Q: What chemical problem does this site on the bacterial antirestriction protein ArdA pose for a nanobody?

A: It mixes aromatic and aliphatic side chains with charged ones, across helices and loops. A binder has to cover the greasy parts without burying polar groups that lack partners. All structures and outcomes here come from computer prediction, not from experiment.

Q: The target sequence is MLDMEYETLSDLNELAEATDGLSNADMEKLGAVVMLAKPKSAAQIKNLAENLDLFDFAPGAHSPAEYGKYMIQQSGRFDYDENLDAFYDYEKYGTERMNAEDGMFTDRGYIAYKGYYSMEEVMNGGRSSHMVMGGLSR

The starting nanobody is QVQLVESGGGLVQPGGSLRLSCVDSRSLISTSIVNWYRQAPGKERELVAALLDLGVTNYADSVKGRFTISRDNAKNTVYLQMRDLKPEDTAVYYCNLHVRKGSTVDPWGQGTQVTVSS

Folding the sequences together gives this model.
């Protein structure tokens, strides 16, 4: 949620520049990311927009069954054969993935965070004293 | 190139059991989705069991409750345990891996023959 009372013009311009090059798909994904991460400033949204690869997004998936179907049919994880539509238990697979990923449904689809750092650290630009580039362990 | 080797087939009586093996010399089994297919003479190849990531399994209705798919990552092997075999299970059985996005479809191996006769 963006709080305009605390934004500078410079911060808003930087956000606009960071998002100007995003595809429609990436803008849709960013909306879901914002619903998940709940940033409080334009700078935090900018940092999220620059780190979309830390999130998994299933556009249009609004239920476990739809998420399971997306992952099998559209994600590129499987060689899908439409003659096997009845074979897969989409709800079961989607549910198991949601439990493993701790994701959420948004009005744009399913979104989950897969980054090593906390979302708060990503939103703050990864400049905290606890974040070291190239030296991280799991 | 085919890097999957199916084995464990044979001749059994109805009601018997067999365990098929699928060995992957490329060590991709732990990170891949593994499918078992079968093809009876004159029929199209059909999917009978799948082991998806996160350990989720799916089975064709014709084999549910009788077949179990499992994985041994240390041996780079996937198993298809078949119980209560019926004459209609007679087929050549194949395994195939789905690798991550951007991979080519793996070619089919020779398969392993399962024959169930009374």
């Amino acid at each position: 949620m963006l709080d305009m009372e605390y934004e500078t013009l410079s911060d808003l311009n930087e956000l606009a520049e960071a998002t100007d090059g995003l595809s429609n798909a990436d803008m849709e994904k960013l909306g879901a990311v914002v619903m998940l991460a709940k940033p409080k400033s334009a700078a935090q949204i900018k940092n999220l927009a620059e780190n979309l690869d830390l999130f998994d997004f299933a556009p249009g998936a609004h239920s476990p069954a739809e998420y399971g179907k997306y992952m099998i049919q559209q994600s590129g994880r499987f060689d899908y054969d439409e003659n096997l539509d009845a074979f897969y238990d989409y709800e079961k697979y989607g549910t198991e993935r949601m439990n493993a990923e701790d994701g959420m449904f948004t009005d744009r689809g399913y979104i989950a965070y897969k980054g090593y750092y906390s979302m708060e650290e990503v939103m703050n630009g990864g400049r905290s004293s606890h974040m070291v580039m190239g030296g991280l362990s799991r | 190139q085919v890097q999957l080797v199916e084995s464990g087939g044979g001749l059994v009586q109805p009601g018997g059991s067999l365990r098929l093996s699928c060995v992957d010399s490329r060590s991709l089994i732990s990170t891949s989705i593994v499918n078992w297919y079968r093809q009876a003479p004159g029929k199209e190849r059909e999917l009978v069991a799948a082991l998806l990531d996160l350990g989720v399994t799916n089975y064709a209705d014709s084999v549910k409750g009788r077949f179990t798919i499992s994985r041994d990552n240390a041996k780079n092997t996937v198993y298809l345990q078949m119980r209560d075999l019926k004459p209609e299970d007679t087929a050549v059985y194949y395994c195939n891996l789905h690798v991550r996005k951007g991979s080519t479809v793996d070619p089919w191996g020779q398969g392993t023959q399962v024959t169930v006769s009374s």

Numbering runs sequentially along each chain rather than by an antibody scheme, and the parent is the best design so far. How does the first candidate, with the binder swap H98L, bind compared with the starting design?

A: It is predicted to bind more tightly, and becomes the parent. In CDR3, H98 hydrogen-bonds to the backbone of target D79. Leucine gives that up but packs against target F78, L84 and Y88. Covering this hydrophobic cluster probably outweighs the lost bond.

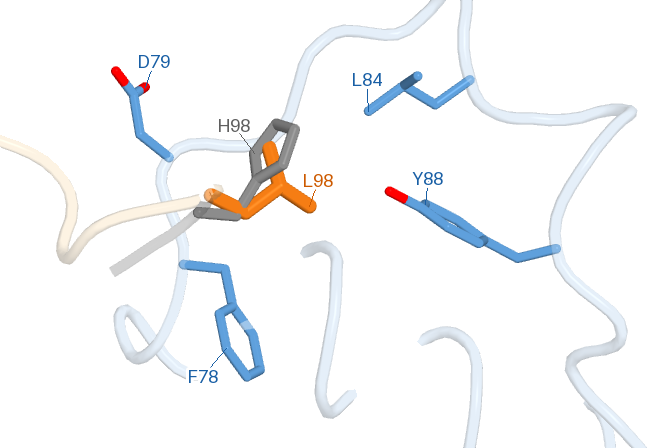
H98L near target F78, D79, L84 and Y88, with the old binder laid onto the new pose, the old side chain gray, the new one orange and target residues blue. These views use one predicted model apiece and draw its polar contacts as dashes; the description keeps to bonds found in a majority of the models.

Q: Is L54V, in CDR2, better, worse or a tie?

A: A predicted tie, so the parent stays. L54 rests on target E96 and R97, and valine adds target Y93. Meanwhile binder V56 loses Y93 and binder N58 loses target D89, so the changes may cancel.

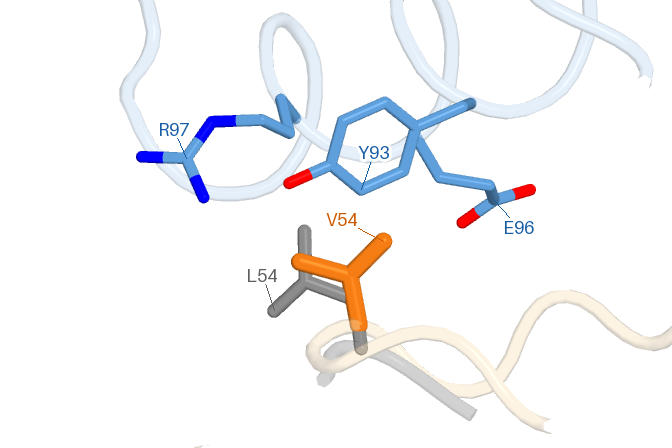
L54V with target Y93, E96 and R97.

Q: How does R100Y, in CDR3, fare?

A: About equally in the model, and it is not kept. Arginine hydrogen-bonds to the backbone of target G76, whereas tyrosine lies against target R77. One modest contact seems to replace another.

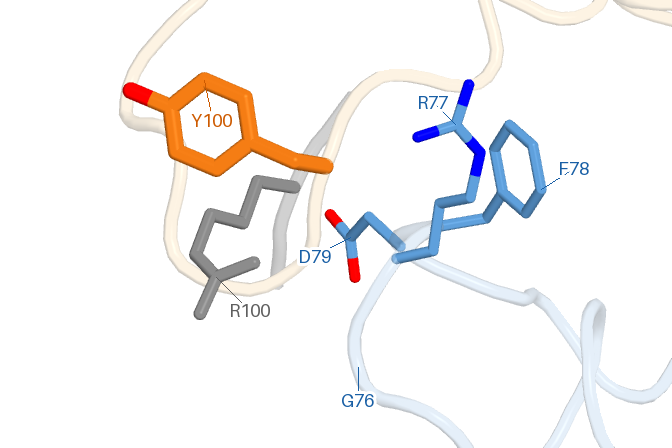
R100Y beside target G76, R77, F78 and D79.

Q: Does L52F, in CDR2, disrupt association?

A: No, predicted association is essentially unaffected, and leucine stays. L52 packs against target Y88 and Y93. Phenylalanine keeps both and reaches target I72, while binder N58 loses Y88. A ring fits here, but this one brings no clear gain.

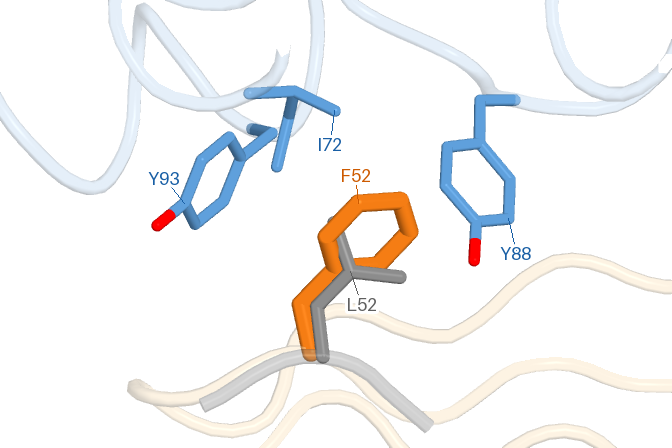
L52F among target I72, Y88 and Y93.

Q: How does the Y59E candidate bind?

A: It is expected to bind much as the parent does, and is set aside. Either side chain at this CDR2 position only grazes target F87, which may be why the new charge matters little.

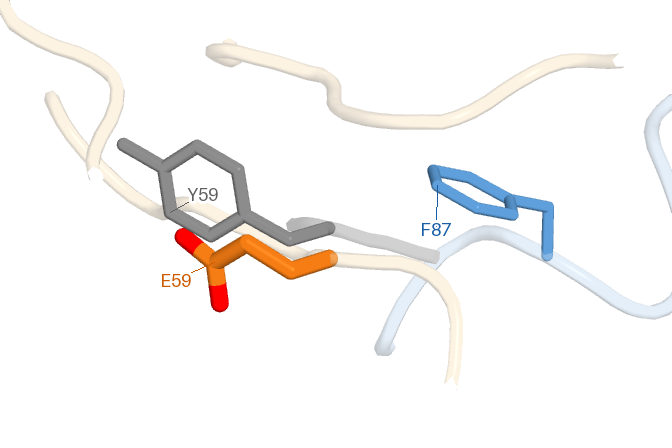
Y59E and target F87.

Q: What is the verdict on L52Y together with Y59W?

A: Better, by prediction, and both swaps enter the parent. Y52 keeps leucine's contacts with target Y88 and Y93, reaches target I72, and hydrogen-bonds to the backbone of target D89, which phenylalanine's side chain cannot do. W59 still only brushes target F87. Elsewhere, binder T57 and K101 gain backbone hydrogen bonds to target K92 and G76, though some packing by binder V56 and N58 goes. The tyrosine hydroxyl is a plausible source of the gain, but neither swap is tested alone.

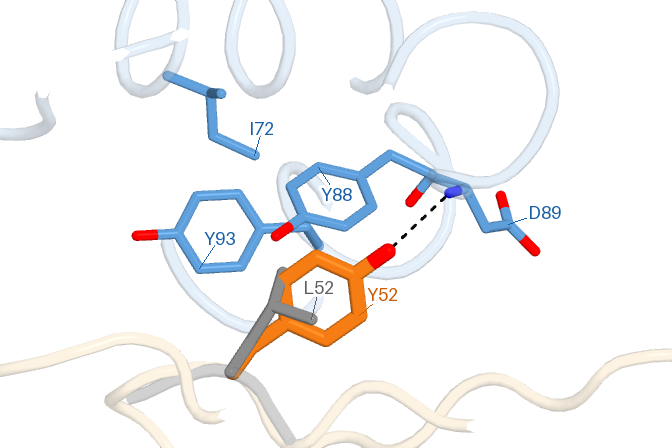
L52Y with target I72, Y88, D89 and Y93.

Q: How does N35I with W59Q fare?

A: It fares worse in the prediction, so both are dropped. In CDR1, N35 hydrogen-bonds to target Y88, while isoleucine makes only glancing contact with it and target L84. Binder L98 also loses target F78 and D79. Position 59 remains marginal, so I suspect the missing hydrogen bond, though the swaps cannot be separated.

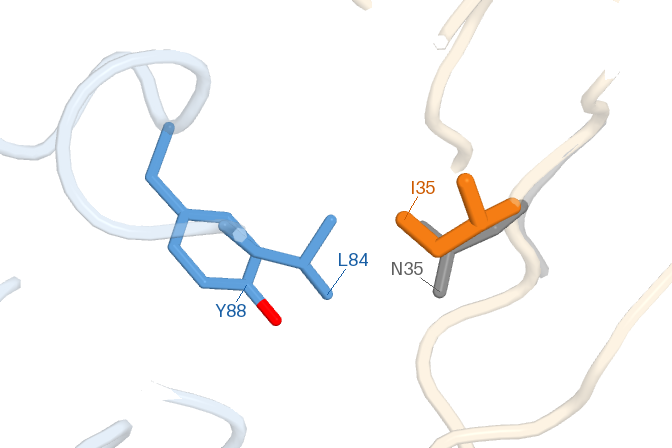
N35I near target L84 and Y88.

Q: Do A50L and D53V, both in CDR2, disrupt association?

A: Yes, predicted association is severely disrupted, and the parent stands. A50 sits against target F87 and Y88. D53 forms a salt bridge with target R97, hydrogen-bonds to target Y93 and packs on that residue and target F78. The candidate has no reliable pose, so its contacts are unknown. Leucine may crowd the rings, and valine can make neither polar bond; either could be responsible.

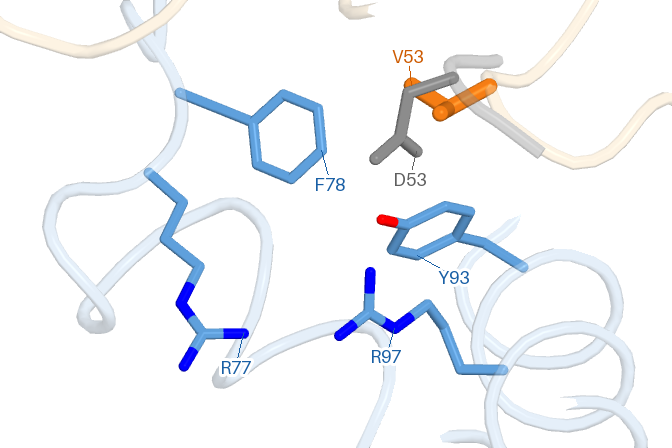
D53V with target R77, F78, Y93 and R97.

Q: How does a candidate carrying I33P and D53S bind?

A: Far more weakly, the model predicts, and it is discarded. In CDR1, I33 covers target I72, F78 and Y88. Proline has less reach and constrains the backbone, while serine lacks the charge to pair with target R97. No trustworthy pose emerges, and the blame cannot be divided.

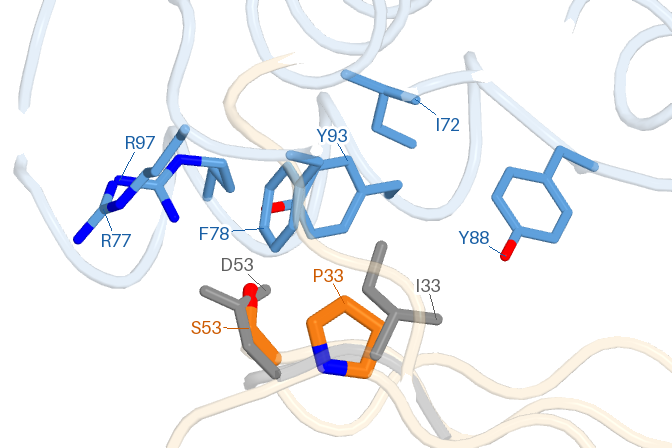
D53S and I33P, laid onto the earlier design's pose, with target I72, R77, F78, Y88, Y93 and R97.

Q: Better, worse or a tie for N58K?

A: Much worse, as computed, so asparagine stays. In CDR2, N58 rests against target F87 and hydrogen-bonds to its backbone. The lysine candidate cannot be placed with confidence. A long, charged chain presumably cannot reproduce the compact amide's close fit.

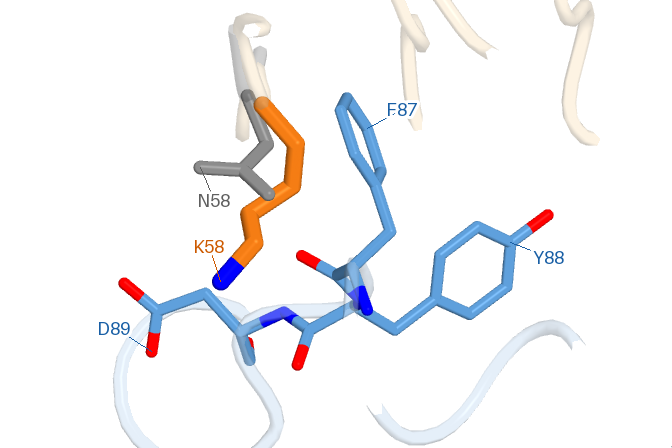
N58K, laid onto the earlier design's pose, with target F87, Y88 and D89.

Q: How does Y52W fare?

A: It is predicted to fare far worse and is not adopted. Tyrosine fits among target I72, Y88 and Y93 while bonding to the backbone of target D89. Tryptophan yields no dependable pose. Since leucine, phenylalanine and tyrosine all fit, the double ring is probably too broad.

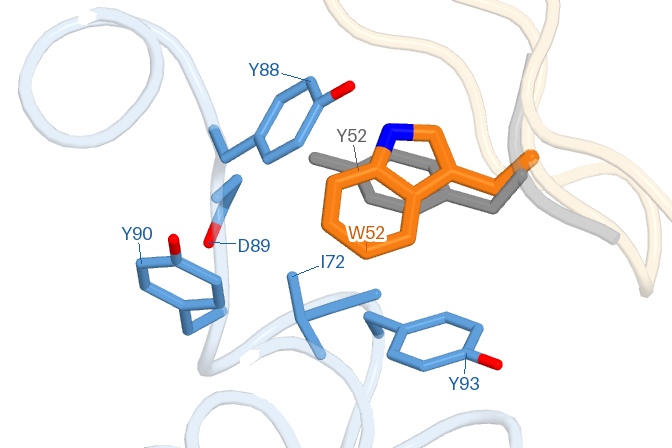
Y52W among target I72, Y88, D89, Y90 and Y93.

Q: Does V56W, in CDR2, disrupt association?

A: Yes, heavily in the model, so valine remains. V56 lies against target K92 and E96, whose side chains offer short greasy stretches beneath their charges. The candidate's placement is uncertain, but tryptophan may be too bulky to sit against this helix.

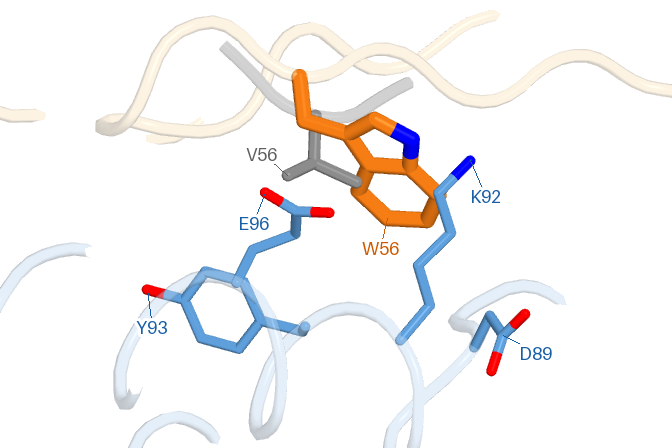
V56W with target D89, K92, Y93 and E96.

Q: How does L54V bind when made on the present parent?

A: It is predicted to bind more tightly, and is carried forward. Here L54 contacts only target R97, while valine packs against target Y93, E96 and R97. When this swap tied earlier, leucine already reached E96, and valine came with losses at neighbouring positions. This time nothing is lost, which suggests that the swap's value depends on its surroundings.

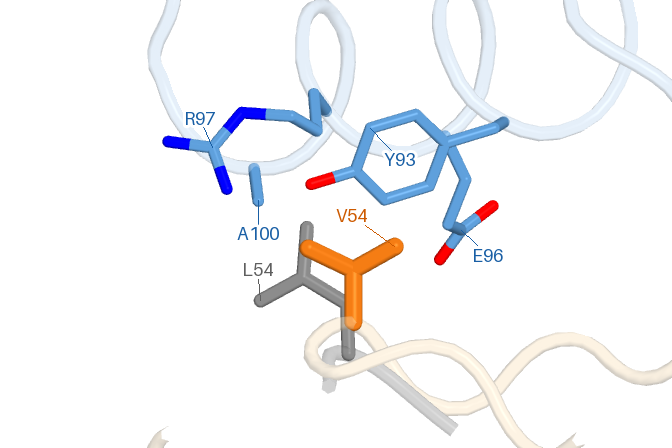
L54V with target Y93, E96, R97 and A100.

Q: What is the verdict on A50F?

A: Far worse, by prediction, so alanine is retained. Its methyl group tucks against target F87 and Y88, and phenylalanine leaves no credible pose. There is probably little spare room, which would also fit the earlier candidate containing A50L.

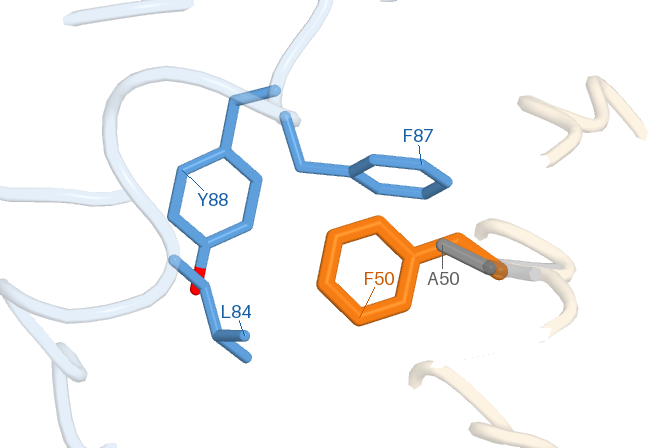
A50F near target L84, F87 and Y88.

Q: How does T57Y with R100L fare?

A: It fares much worse in the model, and neither is kept. In CDR2, Y57 preserves threonine's backbone hydrogen bond to target K92. R100 only skims the target loop from G76 to D79 in this parent, and leucine packs on target R77. Elsewhere, binder Y52, D53 and L98 lose target I72, F78 and D79, respectively. That hints at a shifted fit, but the contacts explain neither the size of the drop nor which swap causes it.

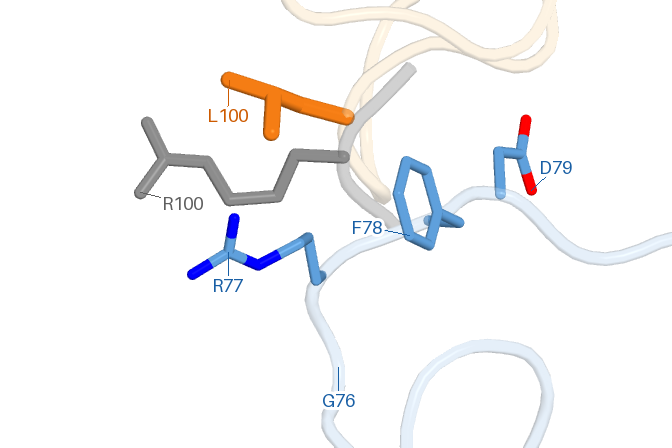
R100L beside target G76, R77, F78 and D79.

Q: Does Y52N disrupt association?

A: Yes, predicted association is strongly disrupted, so tyrosine stays. Asparagine keeps only target Y93, giving up I72, Y88 and the bond to D89. Binder D53 also loses packing, and binder T57 its bond to target K92. A short polar side chain apparently leaves this space underfilled.

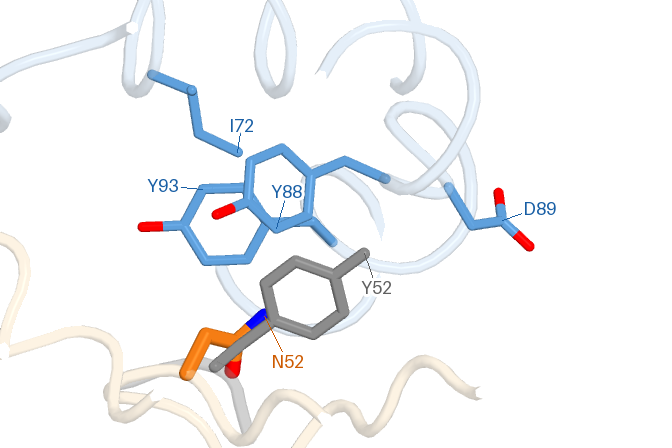
Y52N with target I72, Y88, D89 and Y93.

Q: How does the candidate with I33M and Y52H bind?

A: It is expected to bind far more weakly, and the parent is unchanged. Binder I33 and Y52 both pack against target I72 and Y88, so the swaps alter one patch together. Methionine is more flexible than isoleucine, and histidine is shorter and more polar than tyrosine. Either could loosen the fit, but no convincing pose is available to show how.

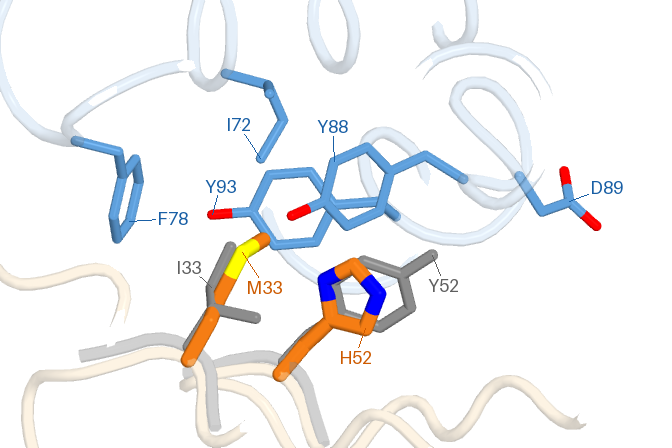
Y52H and I33M with target I72, F78, Y88, D89 and Y93.

Q: Which design is best overall?

A: The one carrying H98L, L52Y, Y59W and L54V. It is predicted to bind far better than the start, with moderate confidence in the modelled interface. Its sequence is QVQLVESGGGLVQPGGSLRLSCVDSRSLISTSIVNWYRQAPGKERELVAALYDVGVTNWADSVKGRFTISRDNAKNTVYLQMRDLKPEDTAVYYCNLLVRKGSTVDPWGQGTQVTVSS

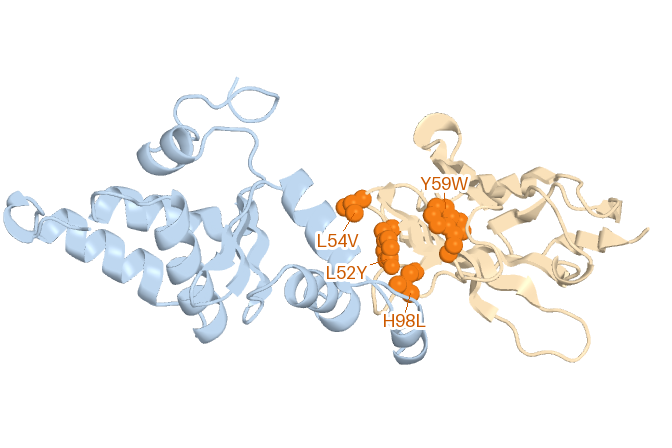
The whole final complex, with the target pale blue, the binder pale orange and side chains that differ from the start as orange spheres.

Q: What does this target want from a binder?

A: The predictions favor closely fitted hydrophobic cover for target I72, F78, L84, F87, Y88 and Y93. On the binder, that means leucine at 98, isoleucine at 33, a small residue at 50 and tyrosine at 52, where the hydroxyl can reach the backbone of target D89. Compact valines at 54 and 56 suit the target helix running from K92 to R97.

They also favor keeping the polar partners: binder D53 for target R97 and Y93, binder N35 for target Y88, and binder N58 for the backbone of target F87. The case for I33, N35 and D53 is less direct, because they change only in paired swaps. Backbone hydrogen bonds from binder 57, 99 and 101 complete the modelled interface, while 59 and 100 each tolerate the one swap made there alone.

The predictions disfavor large rings at 50 or 56, lysine at 58, and either tryptophan or a short polar residue at 52. Added hydrophobic surface appears useful only where there is room for it.